The starting design is a 64-residue helical minibinder that lies against its target, a VapC45 PIN like domain-containing protein from Verrucomicrobiota.

The target sequence: MRIYFDENFSHRIVSGMSEFQKAKPSEGISVIWTPDEFGKGAKDEEWSIVLTQDINIHRTRAQWEMCQQNKIGIFFFKPPRAGWSHWVIVREVVNRWEEIKLLAKQKRPFGFVIEQRKKKIVPL

The starting binder sequence: MMTIEEARAALREILRELKAGPVTRAQRREAYSLLFAAQIVLIRHGPQNERLRALRREVWERIR

Here is the predicted structure of the unmutated complex.
């Protein structure tokens, strides 16, 4: 399984999560910052999910429709009113990581929303 | 459904705008959304479209 973080996540957060995930190599999960790969296609046996902060996934739903049409699972980290400061988004990604991995096993496509103040990860 | 051809057209259009003058905040936001959409297309269809990959790289270099 390939977990892509979009351009709105800092490269340092993604590199950190990649290193943490390498402690569990048997889980078969690669953590990727989207700019590092620019256009590598997923193989049929490799499942891709995308983590995004882009408000357009929620507001216009155009990106969600793209994910549905292309069999992609997506998790939207909805920006809080004050925005995602560095340590706030780091804590959120780490705190949600196990639940993200569990939900990511579902049949694609799927879409979920993660909000700072809500315990539950809910459908888009 | 965005096709490979539609993704290329959208990226060519925003790239033309980005080259025409200083990059505005609105143009940067639009470009990020187009890069996302094109990446989704490439994840599903990508090994066959080097032109789409090249367009994504050019847009990224202008806004990063």
């Amino acid at each position: 399984m390939r977990i892509y973080f979009d351009e709105n996540f800092s490269h340092r957060i993604v590199s950190g999560m990649s290193e943490f995930q390498k402690a569990k190599p048997s889980e078969g999960i690669s953590v990727i910052w989207t700019p590092d790969e620019f256009g590598k296609g997923a193989k049929d046996e490799e499942w891709s999910i995308v983590l995004t902060q882009d408000i357009n996934i929620h507001r216009t739903r155009a990106q969600w429709e793209m994910c549905q049409q292309n069999k992609i699972g997506i998790f939207f980290f909805k920006p809080p009113r004050a925005g995602w400061s560095h340590w706030v988004i780091v804590r959120e990604v780490v705190n949600r990581w196990e639940e993200i991995k569990l939900l990511a096993k579902q049949k694609r496509p799927f879409g979920f929303v993660i909000e700072q103040r809500k315990k539950k990860i809910v459908p888009l | 459904m965005m096709t490979i051809e539609e993704a290329r057209a959208a990226l060519r259009e925003i790239l033309r705008e980005l080259k025409a003058g200083p990059v505005t905040r609105a143009q940067r936001r639009e470009a990020y959304s187009l890069l996302f959409a094109a990446q989704i297309v490439l994840i599903r269809h990508g090994p066959q479209n080097e032109r789409l990959r090249a367009l994504r790289r050019e847009v990224w270099e202008r806004i990063r």

The binder's second helix supplies most of the interface. Its F36 rests against target Q63, C67 and I74, its I40 against target M66, N70 and I72, and its I43 against target Y4. From the binder's third helix, R56 forms a salt bridge with target E7, and W60 lies across target E7, W33 and P35. Every structure here, and every gain, loss or tie, is a computational estimate rather than a measurement.

Should we expect the binder to keep, gain or lose binding with M to Y at position 1, Q to Y at position 39 and R to I at position 53? It is likely to lose binding. Originally, M1 grazes target Q69, Q39 meets target T34 and R53 leans on target F38. The candidate cannot be placed reliably on the target, and no single substitution can be blamed.

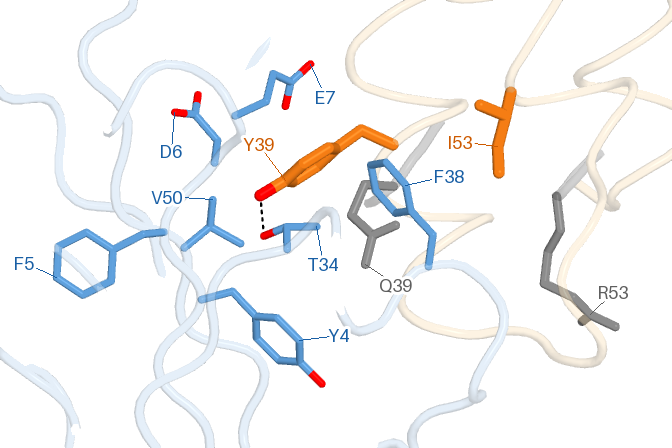
Q to Y at position 39 and R to I at position 53, with old side chains gray, new ones orange and target residues, including T34 and F38, blue. Dashes in these pictures mark polar contacts in a single prediction; the text follows the consensus of the predictions, so the two can differ.

Is I to A at position 40 an upgrade? No, it is a predicted downgrade. Isoleucine reaches target M66, N70 and I72, whereas alanine offers only a methyl group. The new arrangement is uncertain, but lost hydrophobic packing is a reasonable inference.

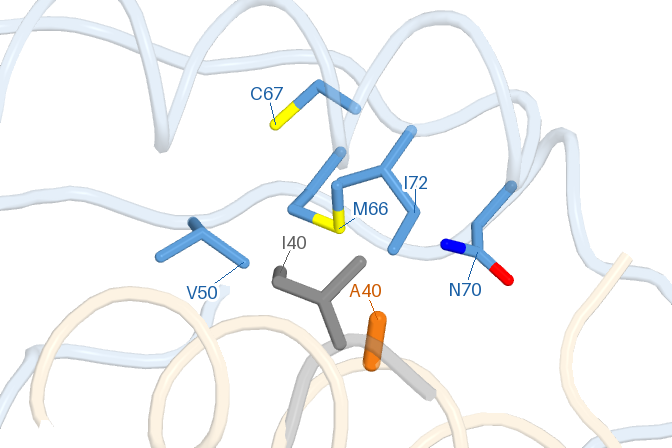
I to A at position 40, beside target M66, N70 and I72.

Is the binder worse after L to N at position 35 and A to Y at position 37? No, it is predicted to bind about the same. L35 only brushes target E7, as A37 does target M66, so there may be little to lose. Where the replacements sit is unclear, and neither is kept.

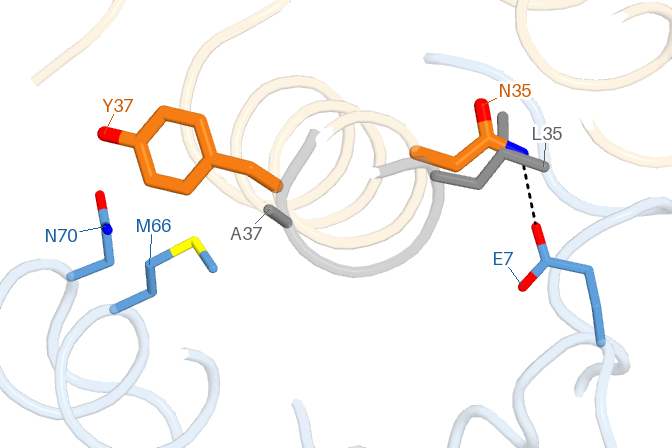
L to N at position 35 and A to Y at position 37, with target E7, M66 and N70.

What happens to binding with F to E at position 36 and I to Q at position 43? It likely goes down. F36 lies against target Q63, C67 and I74, and I43 against target Y4. Charged or polar replacements would be costly to shield from water there, though the candidate has no dependable structure to confirm this.

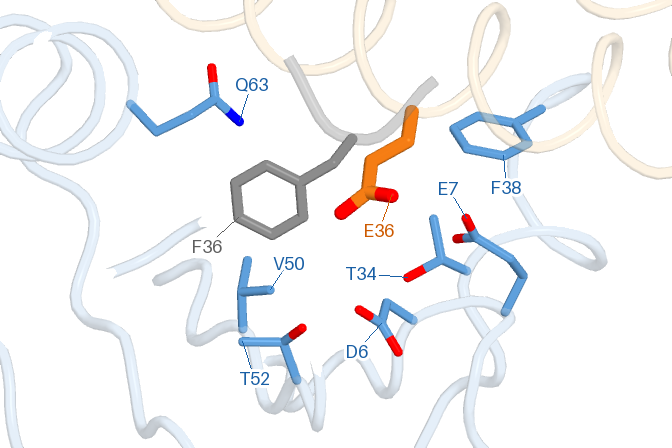
F to E at position 36, with target V50, T52 and Q63.

Frankly, is it bad news to combine I to K at position 43, R to E at position 44 and R to H at position 56? Yes, predicted binding suffers. At stake are the packing of I43 against target Y4, the hydrogen bond from R44 to the backbone of target N70, and the salt bridge from R56 to target E7. The new geometry is unresolved, but histidine, shorter and mostly uncharged, would probably replace that bridge poorly.

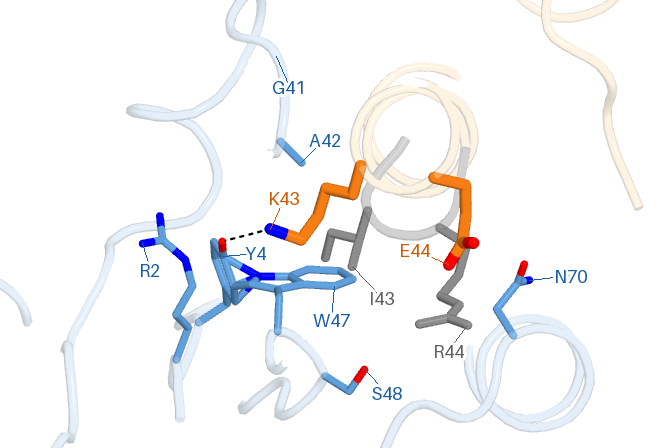
I to K at position 43 and R to E at position 44, near target Y4, S48 and N70.

Would you expect a gain, a loss or no change from Y to R at position 32 and A to N at position 37? A gain is likely. Y32 only skims target N8 and D54, while the long, flexible R32 hydrogen bonds to N8. N37 also rests against target M66, which alanine hardly reaches. Together these seem to outweigh the loss of the hydrogen bond from R44 to the target N70 backbone, and this becomes the best design so far.

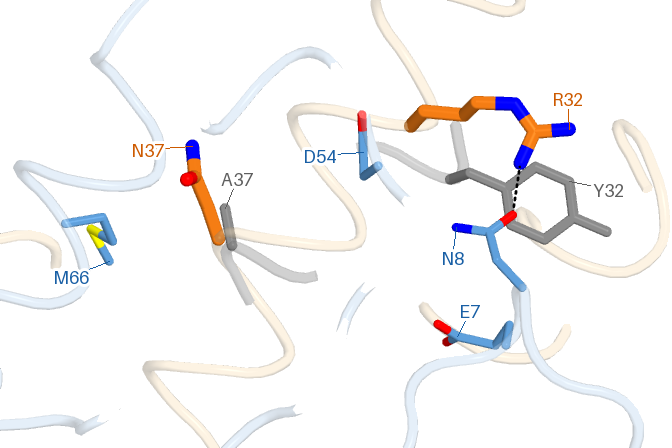
Y to R at position 32 and A to N at position 37, with target N8, D54 and M66.

Is P to L at position 47, together with W to H at position 60, an upgrade on that design? No, the prediction is a downgrade. In the binder's loop, P47 sits against target G39, but L47 merely grazes target K40 and G41. H60 keeps tryptophan's contact with target E7 and loses target W33. Either reduction in packing could be responsible.

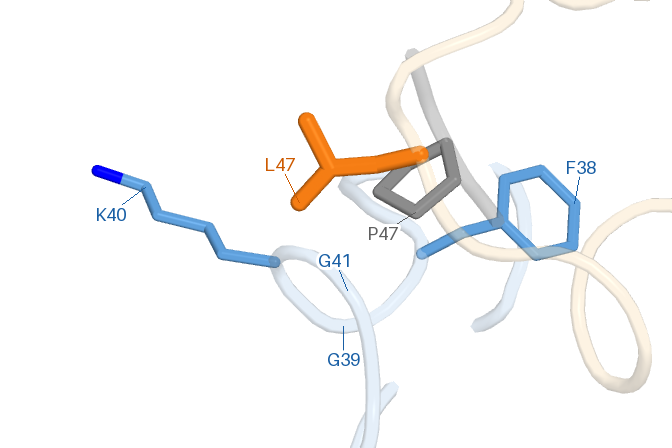
P to L at position 47, beside target G39, K40 and G41.

Does I to E at position 43 make a worse binder than the best design so far? Yes, it is expected to bind worse. I43 now nestles among target Y4, F38 and I72. Glutamate hydrogen bonds to target Y4 and S48 but gives up F38 and I72, and other contacts vanish, including the salt bridge from R56 to target E7. New hydrogen bonds apparently cannot pay for placing a charge in this hydrophobic patch.

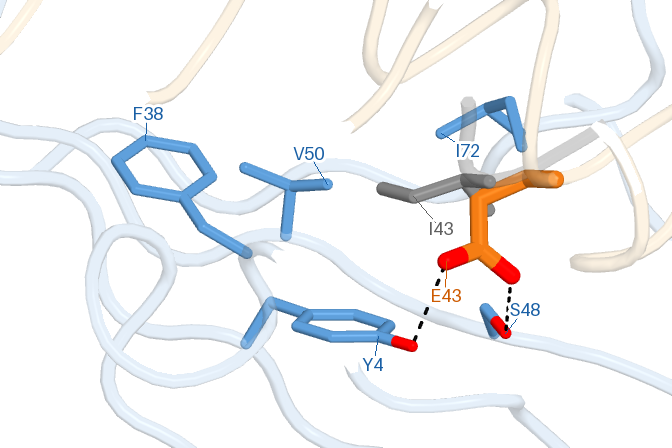
I to E at position 43, among target Y4, F38, S48 and I72.

Where does binding go with R to D at position 29? It likely goes up. R29, on the second helix, has no lasting partner on the target, whereas D29 forms a salt bridge with target R59. Offering a negative charge to a positive neighbour is the natural explanation, although P47 also picks up target G41. The substitution is carried forward.

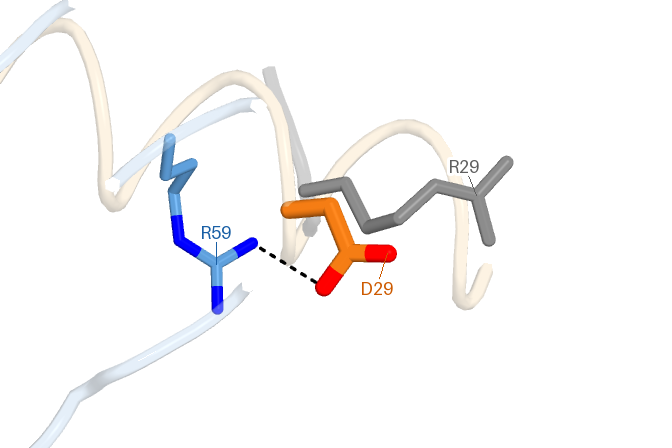
R to D at position 29, with target R59.

Do R to K at position 32, S to A at position 33 and I to T at position 43 spell trouble? Yes, predicted binding suffers badly. Beforehand, R32 hydrogen bonds to target N8, both R32 and S33 touch target R59, and I43 meets target Y4, F38 and I72. Smaller, more polar threonine may fill that last site poorly, but the candidate has no trustworthy placement and the effects cannot be separated.

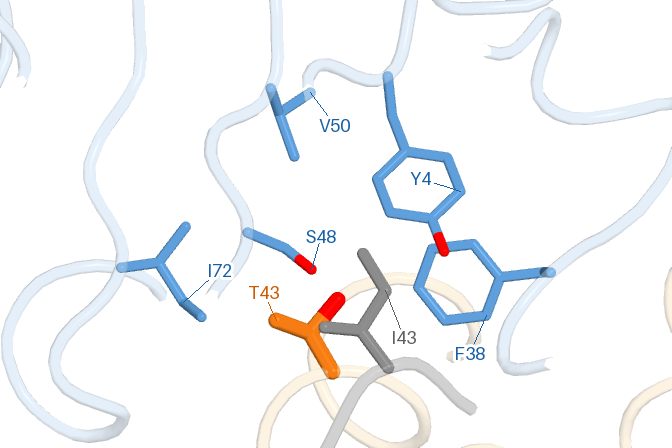
I to T at position 43, with target Y4, F38 and I72.

Will M to D at position 2 keep, gain or lose binding? It is likely to lose binding. M2, in the binder's opening loop, lies against target M66, while the short, charged aspartate finds no stable contact. Q39 also loses target F38, and I43 loses target I72. Even this terminal stretch seems to contribute useful nonpolar surface.

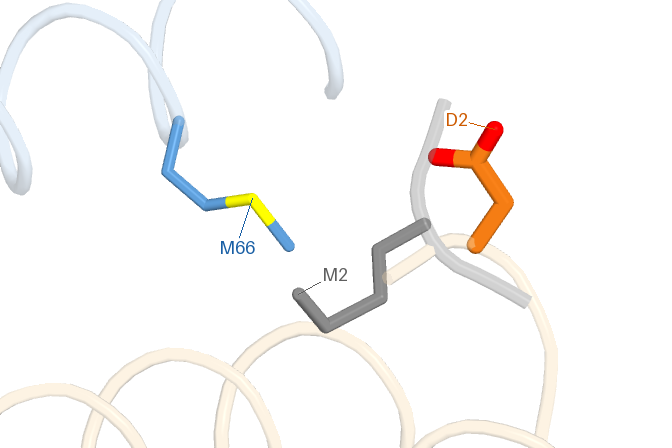
M to D at position 2, with target M66.

Do S to L at position 33, L to Y at position 34 and Q to M at position 39 amount to an upgrade? Yes, a predicted upgrade, and all are kept. L33 retains serine's contact with target R59 and extends to target A62. M39 gives up glutamine's hydrogen bond to target T34, but still touches T34 and F38 and adds target D6 and V50. Broader packing plausibly explains the gain, while position 34 has no steady contact before or after.

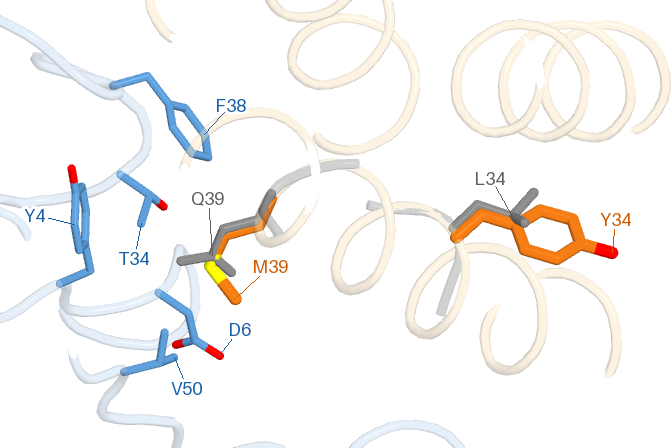
Q to M at position 39 and L to Y at position 34, with target D6, T34, F38 and V50.

Is the binder worse off with F to L at position 36, I to L at position 40 and R to K at position 44? Yes, it is predicted to bind far worse. F36 by now spans target Q63, M66, C67 and I74, with I40 against target M66, N70 and I72 and R44 against target N70. Each substitution preserves chemical class, yet no convincing bound arrangement emerges, which suggests that exact size and shape matter somewhere in this group.

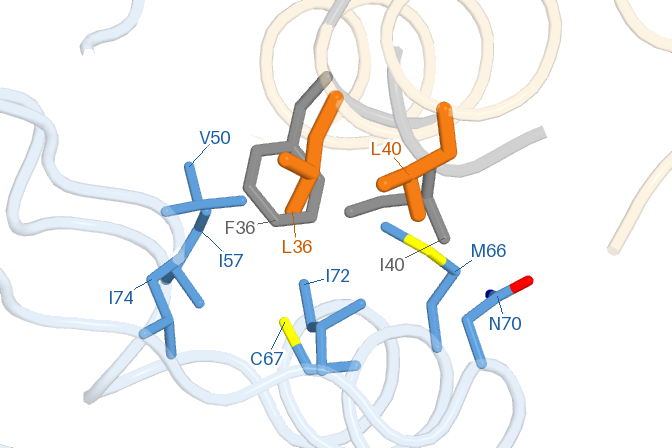
F to L at position 36 and I to L at position 40, with target M66, C67, I72 and I74.

What becomes of binding with R to Y at position 32, L to S at position 33 and M to Q at position 39? It likely falls a long way. These substitutions restore starting residues. Y32 touches target N8 and R59 without arginine's hydrogen bond, and S33 loses target A62 and scarcely reaches R59. Q39 regains its hydrogen bond to target T34 but leaves target D6, F38 and V50, so that bond again looks like poor compensation for packing.

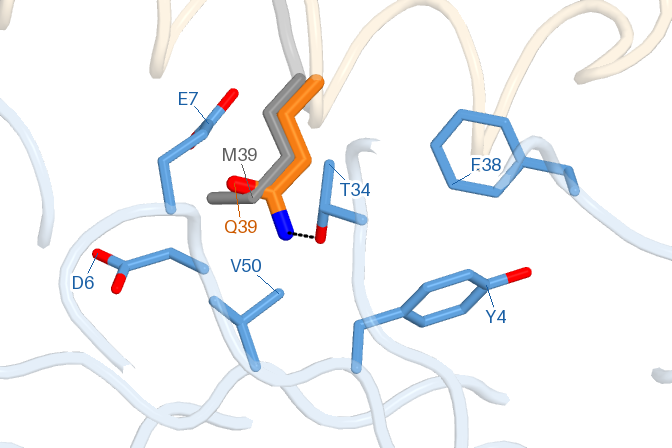
M to Q at position 39, with target D6, T34, F38 and V50.

Honestly, are A to Q at position 10, H to D at position 45 and I to V at position 63 bad news? No, they are good news: predicted binding rises, and all are kept. Positions 10 and 63, on the first and third helices, have no regular contact either way, and D45 loses histidine's faint touch on target N70. These contacts do not explain the gain. It may be indirect, since R44 now hydrogen bonds to target N70 and W60 recovers target W33 and P35.

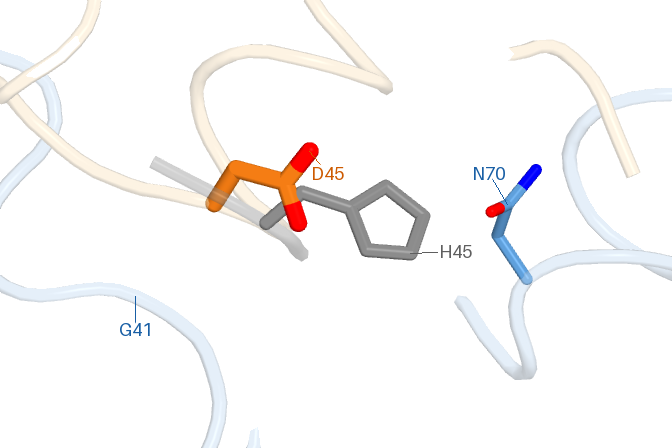
H to D at position 45, with target G41 and N70.

Is binding expected to hold, rise or fall with D to R at position 29, F to M at position 36 and N to V at position 37? It is likely to fall sharply. R29 replaces the salt bridge to target R59 with a nearby like charge. M36 keeps target Q63 but trades target M66, C67 and I74 for V50 and T52, while V37 still meets target M66. Repulsion and the missing aromatic ring are both plausible causes.

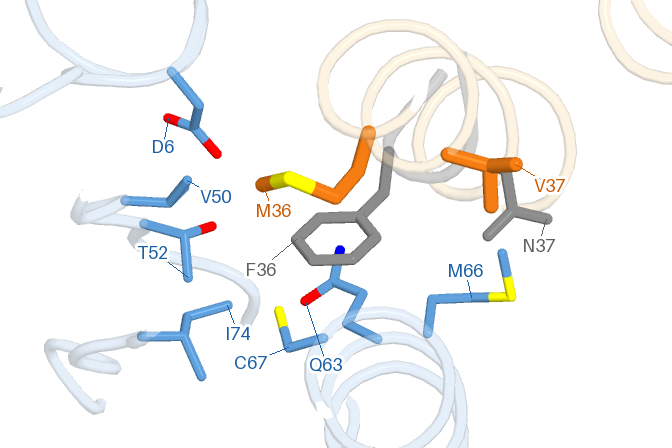
F to M at position 36 and N to V at position 37, with target V50, T52, Q63 and M66.

The best design overall is the candidate that adds Q10, D45 and V63 to the earlier D29, R32, L33, Y34, N37 and M39. It is predicted to bind far better than the starting design, and its interface is modelled with confidence.

Its sequence: MMTIEEARAQLREILRELKAGPVTRAQRDEARLYLFNAMIVLIRDGPQNERLRALRREVWERVR

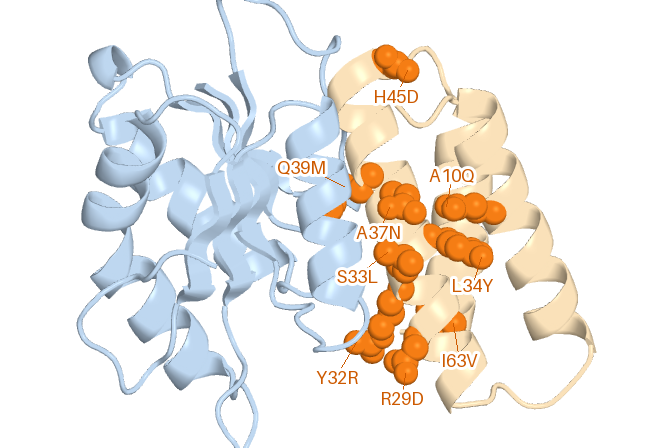
The whole final complex, with the target pale blue, the binder pale orange and side chains that differ from the start as orange spheres.

So what does this target want from a binder? The predictions favor a hydrophobic stripe on the second helix: aromatic F36 against target M66, C67 and I74, branched I40 against target M66 and I72, and I43 against target Y4 and F38. Single substitutions support both isoleucines, while the case for F36 rests on grouped changes. L33 and M39, introduced together, widen the packing, and the binder's M2 adds nonpolar cover over target M66.

Around that stripe, the predictions favor complementary charge, most clearly an acidic residue at position 29 facing target R59. The best design also keeps R56 paired with target E7, R44 hydrogen bonded to target N70, the broad ring of W60 over target W33 and P35, and the jointly introduced R32 and N37, though none of these is tested alone. The predictions discourage shrinking position 40, putting an acidic residue at position 43 or 2, presenting a positive charge at position 29, and assuming that a similar hydrophobic side chain will fit the central patch equally well.